A nanobody against a putative pre-16S rRNA nuclease

Our target is a putative pre-16S rRNA nuclease from Verrucomicrobiota, or possibly one domain of it. Its site combines a largely charged helical surface with neighboring strands and loops that expose hydrophobic side chains.

Here is the target: MNYLGIDWGEKRIGLAFADEIGIAMPLQAAVAASKKERMRHIAEMITQRRAQELVVGYPLNMDGSIGFKAKEVDVFIEELEKRFRLPIHRVDERLSSHSVEQGLRGQKKKPTRQSGEIDSRAAALILQDFIEERSIRSGL

And here is the starting nanobody: QVQLVESGGGLVRTGGSLRLSCAASGSVSSIYAMKWYRQAPGLQREWIATIYGDGDVRYASSVEGRFTGSRENEETVYLYLNNLEPEDTAVYYCEVTVGTFTKVYWGQGTQVTVSS

Every structure and outcome comes from computation, and none has been checked by experiment. Numbering is sequential along each chain, with no antibody scheme. Each nanobody mutant is built on, and compared with, the best design so far, which we call the parent sequence.

1. We begin in CDR2, with tryptophan in place of Tyr52, glutamine in place of Asp54 and histidine in place of Arg58. Between them, the original residues touch target Ile66, Lys71, Asp74 and Val75. The mutant scores below the parent sequence and cannot be placed reliably. Losing Asp54's salt bridge to target Lys71 may contribute.

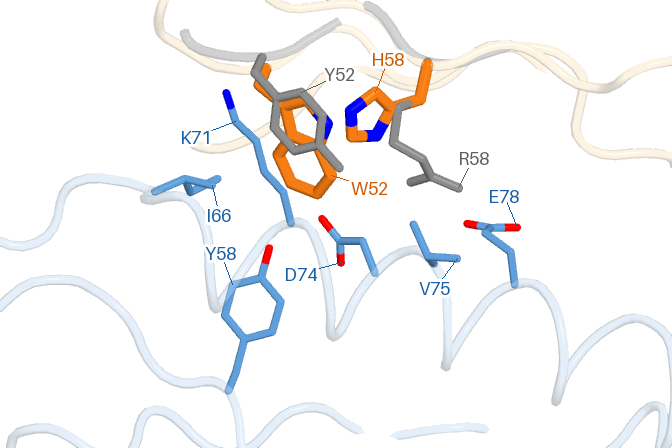
Trp52 and His58 (orange) overlay the old side chains (gray) in the parent's pose, near target Lys71, Asp74 and Val75 (blue). Dashes in these pictures mark polar contacts in a single prediction; a bond that most other predictions lack is treated as absent in the text.

2. Now take tyrosine in place of Arg58, which rests against target Asp74 and Val75. This is predicted to boost binding, and we keep it. The nanobody shifts, the ring meets target Lys71 and Val75, and binder Lys35 and Tyr37 gain polar bonds to target Glu78. An aromatic face probably suits the valine and the lysine's hydrocarbon stem.

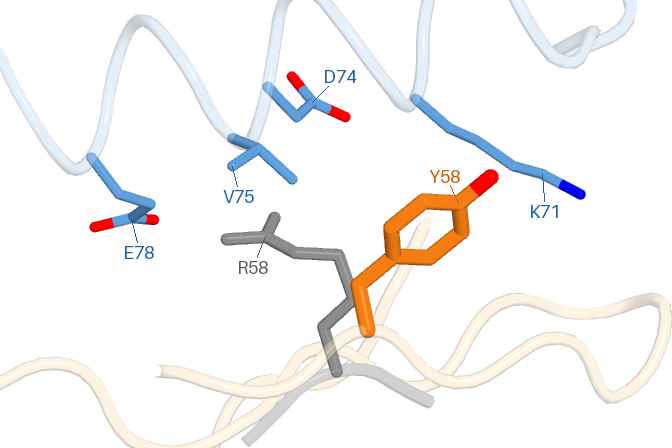
Tyrosine replaces Arg58 beside target Lys71, Asp74 and Val75.

3. Next come leucine in place of Tyr32, threonine in place of Val57 and arginine in place of Phe101. Tyr32 touches target Ile66, Val57 has no steady partner, and Phe101, in CDR3, lies on target Tyr58, Leu60 and Arg90. The mutant comes out far behind in the prediction, with no dependable pose. A positive charge beside target Arg90 is one suspect.

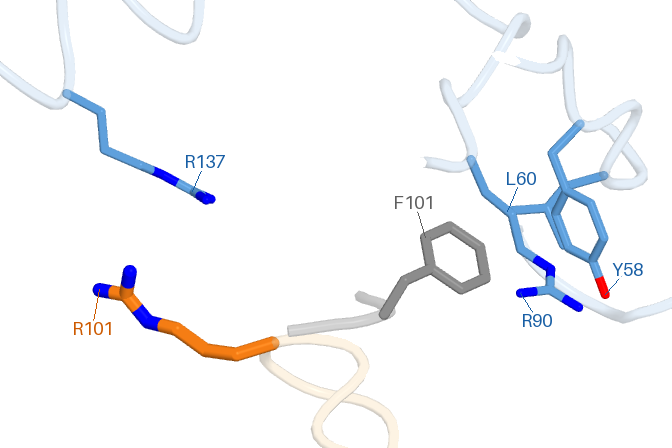
Arginine replaces Phe101, overlaid on the parent's pose near target Tyr58, Leu60 and Arg90.

4. Consider methionine in place of Tyr32, glutamate in place of Tyr52 and tyrosine in place of Phe101. Both original tyrosines touch target Ile66, Tyr52 also hydrogen-bonds to target Asp74, and Phe101 covers the patch around target Tyr58. The combination is computed to be strongly unfavorable, and its placement is uncertain. The glutamate may repel target Asp74.

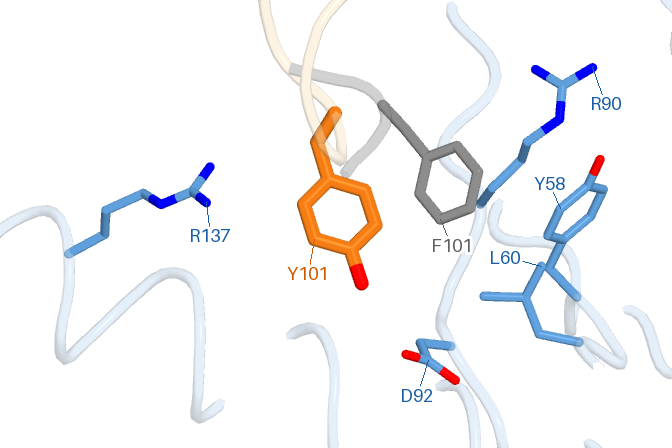
Tyrosine replaces Phe101, overlaid on the parent's pose near target Tyr58, Arg90 and Asp92.

5. What about proline in place of Phe101, whose ring contacts target Tyr58, Leu60 and Arg90? It scores below the parent sequence, and no convincing complex emerges. Proline presumably covers less of that patch and may distort the loop.

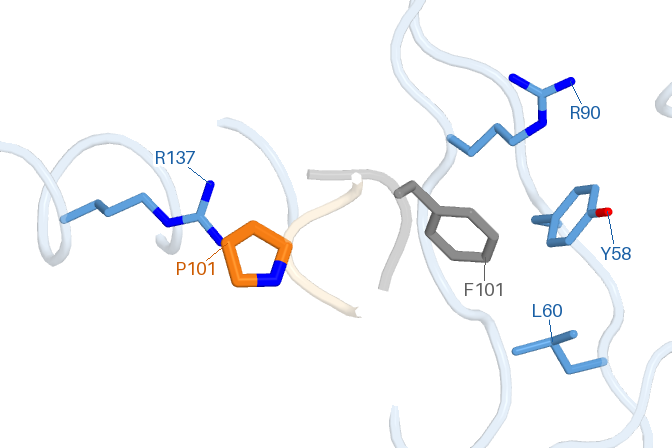
Proline replaces Phe101, overlaid on the parent's pose beside target Tyr58, Leu60 and Arg90.

6. In CDR1, we have methionine in place of Tyr32, which leans on target Ile66. The mutant comes out ahead in the prediction and becomes the parent sequence. Methionine touches the same isoleucine, so the contacts don't explain the gain.

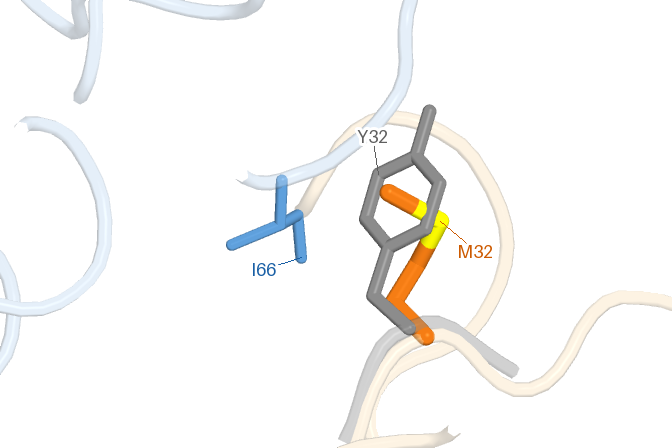
Methionine replaces Tyr32 next to target Ile66.

7. This mutant has arginine in place of Asp56, and threonine in place of both Val57 and Val104. Asp56 forms a salt bridge with target Lys71, while neither valine makes lasting contact. It scores far below the parent sequence and has no trustworthy pose. Reversing the charge beside that lysine is the likeliest cause.

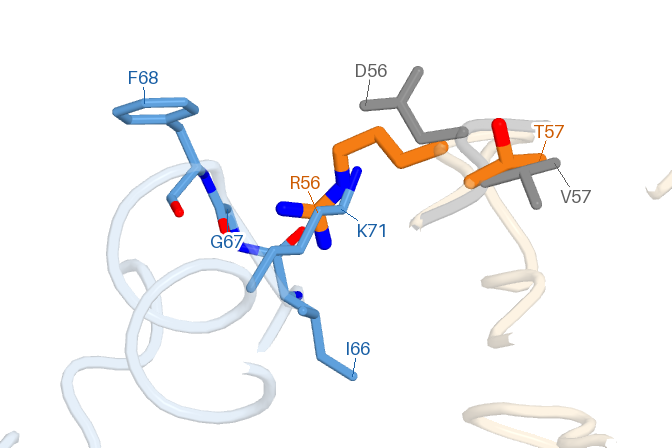
Arginine replaces Asp56 and threonine replaces Val57, overlaid on the parent's pose near target Phe68 and Lys71.

8. Take methionine in place of Asp56, arginine in place of Tyr58 and isoleucine in place of Phe101. The first two positions contact target Lys71, and the third target Tyr58, Arg90 and Asp92. Predicted binding is essentially unchanged. In a shifted pose, isoleucine adds target Leu60 and Val91, arginine takes over binder Lys35's salt bridge to target Glu78, and methionine touches target Lys71 without pairing charges. Gains and losses plausibly cancel, and the parent sequence stays.

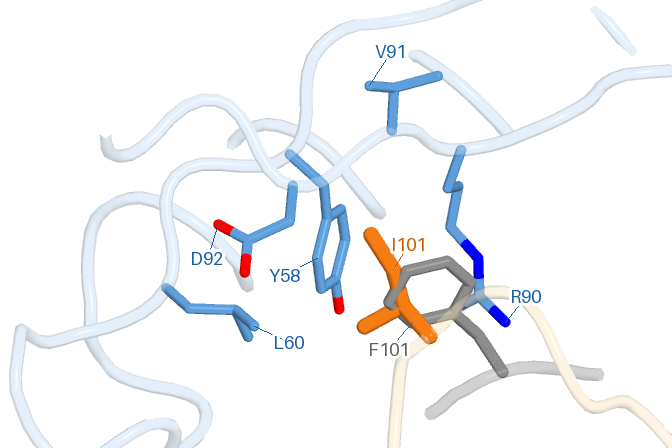
Isoleucine replaces Phe101 among target Tyr58, Leu60, Arg90, Val91 and Asp92.

9. Here we have arginine in place of Tyr52, leucine in place of Asp56 and asparagine in place of Tyr58, all positions that contact target Lys71. These mutations are predicted to diminish binding sharply, leaving the pose unresolved. Stripping two rings and an acid from around the lysine, while adding positive charge, could explain it.

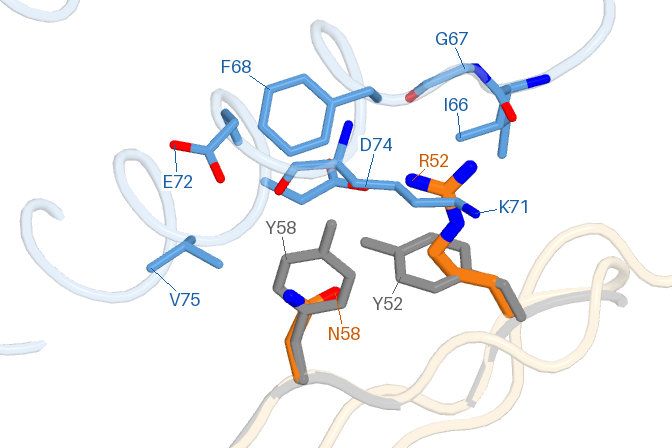
Arginine replaces Tyr52 and asparagine replaces Tyr58, overlaid on the parent's pose near target Lys71, Asp74 and Val75.

10. Next are arginine in place of Lys35, glutamate in place of Asp56 and phenylalanine in place of Tyr58. Lys35 pairs with target Glu78, and the other two contact target Lys71. The set is computed to be unfavorable. The pose moves, and arginine pairs with target Asp74 instead, still close to positive target Arg90. The other two keep their partners, so the altered geometry may be responsible.

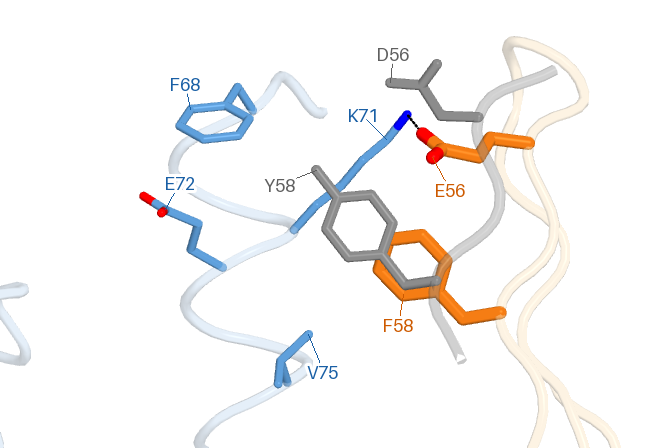
Phenylalanine replaces Tyr58 and glutamate replaces Asp56 near target Lys71 and Val75.

11. In CDR3, consider arginine in place of Thr100, which sits against target Leu60. This mutant falls behind in the prediction. The arginine lands near target Arg94, suggesting repulsion, and binder Phe101 loses contact with target Asp92.

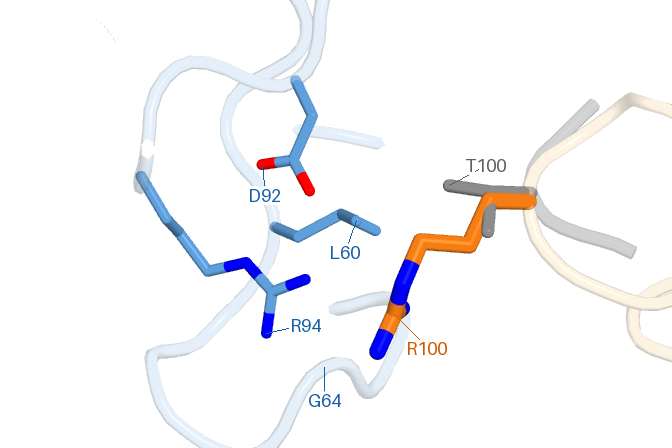
Arginine replaces Thr100 near target Leu60 and Arg94.

12. Now come leucine in place of Ala33 in CDR1, with isoleucine in place of Thr97 and aspartate in place of Lys103 in CDR3. None of the originals contacts the target consistently. The mutant scores above the parent sequence and replaces it. Leucine reaches target Ile66 and Arg90, isoleucine grazes target Arg90, and aspartate just brushes target Arg137. Added packing and better charge matching may both help, though we cannot separate them.

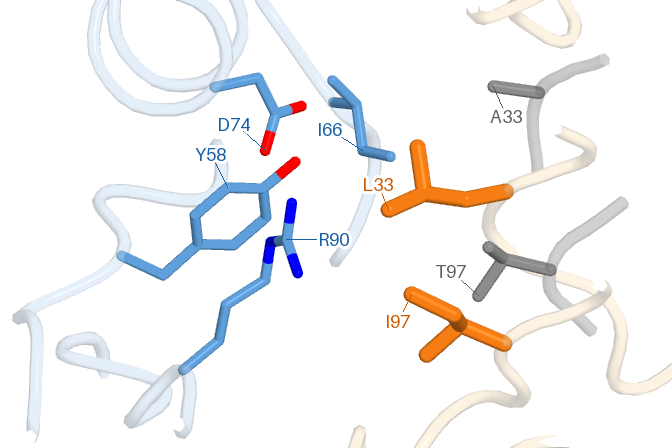
Leucine replaces Ala33 and isoleucine replaces Thr97 near target Ile66 and Arg90.

13. We turn to glutamate in place of Asp54, tryptophan in place of Tyr58 and asparagine in place of Asp103. Asp54 pairs with target Lys71, Tyr58 touches target Lys71 and Val75, and Asp103 skims target Arg137. The mutant scores about level and is not kept. The salt bridge survives, tryptophan adds target Phe68 and Glu72, and asparagine has no steady partner. The extra packing may be offset by losses, including binder Gln44's hydrogen bond to target Arg85.

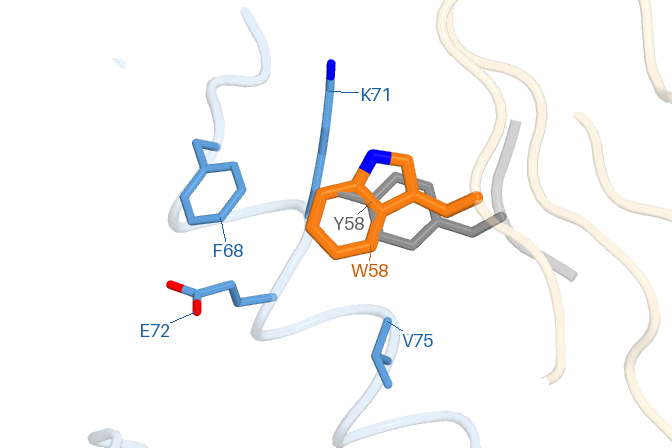
Tryptophan replaces Tyr58 beside target Phe68, Lys71, Glu72 and Val75.

14. Here is arginine in place of Tyr52, alone. The tyrosine lies against target Ile66 and Lys71 and hydrogen-bonds to target Asp74. The mutation is computed to be highly unfavorable, with no reliable placement. Arginine probably cannot reproduce the ring's fit and may repel the lysine.

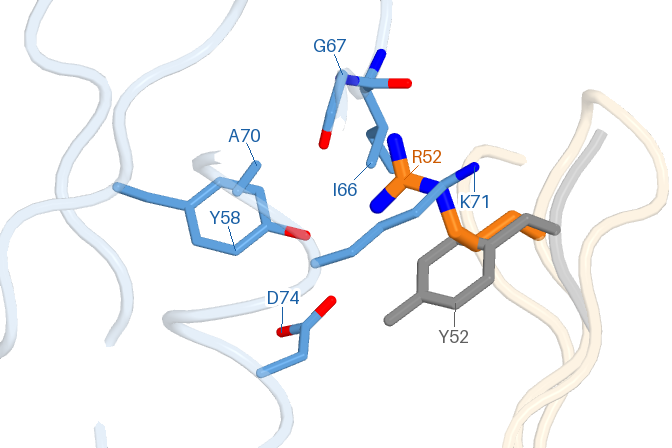
Arginine replaces Tyr52, overlaid on the parent's pose near target Ile66, Lys71 and Asp74.

15. Take asparagine in place of Ser30, lysine in place of Met32 and leucine in place of Thr102. Ser30 has no regular partner, Met32 touches target Ile66, and Thr102 touches target Arg137. Together they are predicted to boost binding, and we carry them forward. Asparagine stays free, and lysine hydrogen-bonds to the backbone of target Gly64. Leucine settles on target Tyr58, Arg90, Val91 and Asp92, while binder Phe101 moves over to target Glu133. This repacking may help, although no mutation is tested alone.

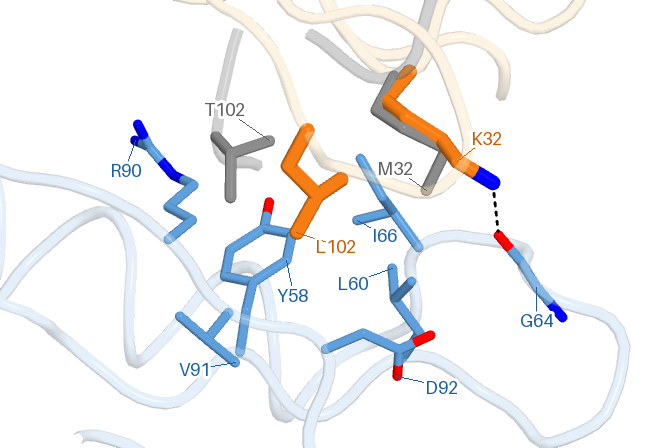
Leucine replaces Thr102 and lysine replaces Met32 near target Tyr58, Gly64 and Arg90, with the earlier binder overlaid on the new pose.

16. Now consider methionine in place of Thr50, asparagine in place of Asp54 and serine in place of Leu102. The originals respectively engage target Glu78, Lys71 and the patch around Val91. The mutant comes out far behind in the prediction. Methionine finds target Asp74 and Val75, but asparagine hardly reaches the lysine and serine has no stable contact. Losing both a salt bridge and hydrophobic packing is a likely cause.

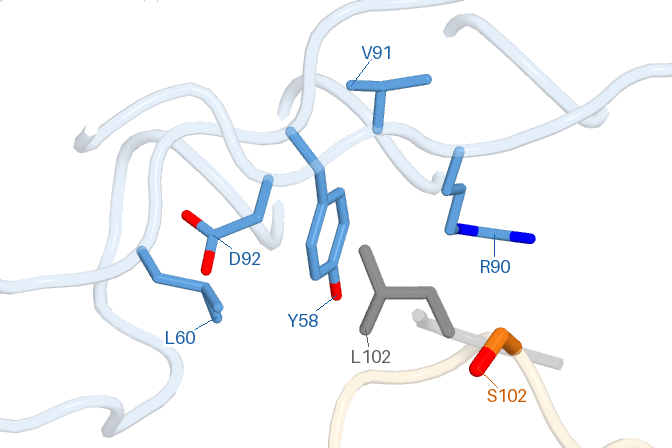
Serine replaces Leu102 near target Tyr58, Arg90, Val91 and Asp92.

The best design overall is mutant 15, which scores far above the start and has a confidently predicted interface: QVQLVESGGGLVRTGGSLRLSCAASGSVSNIKLMKWYRQAPGLQREWIATIYGDGDVYYASSVEGRFTGSRENEETVYLYLNNLEPEDTAVYYCEVIVGTFLDVYWGQGTQVTVSS

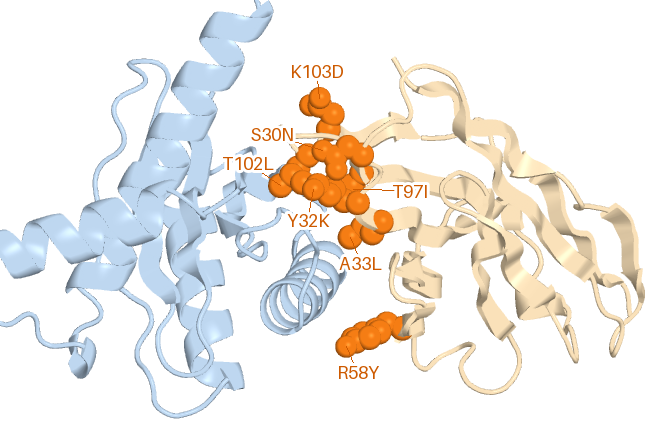
The final complex shows the target in pale blue and the nanobody in pale orange, with side chains that differ from the start as orange spheres.

So what does this target want? Around target Lys71, the predictions favor acids at binder positions 54 and 56 and aromatic rings at 52 and 58, with Tyr52 also bonding to target Asp74. Along the helix, binder Lys35, Thr50 and Tyr37 supply polar partners for target Glu78 and Glu81.

The predictions also favor, as parts of combined mutations, hydrophobic side chains at binder positions 33, 97 and 102, which cover target Ile66 and the strand patch around Tyr58 and Arg90. These come with a hydrogen-bond donor at 32, and a ring at 101 and an acid at 103 beside target Arg137. The predictions argue against arginine at binder positions 52 and 100, and probably 56, where it faces positive target residues, and against shrinking whichever CDR3 side chain covers the strand patch to proline or serine.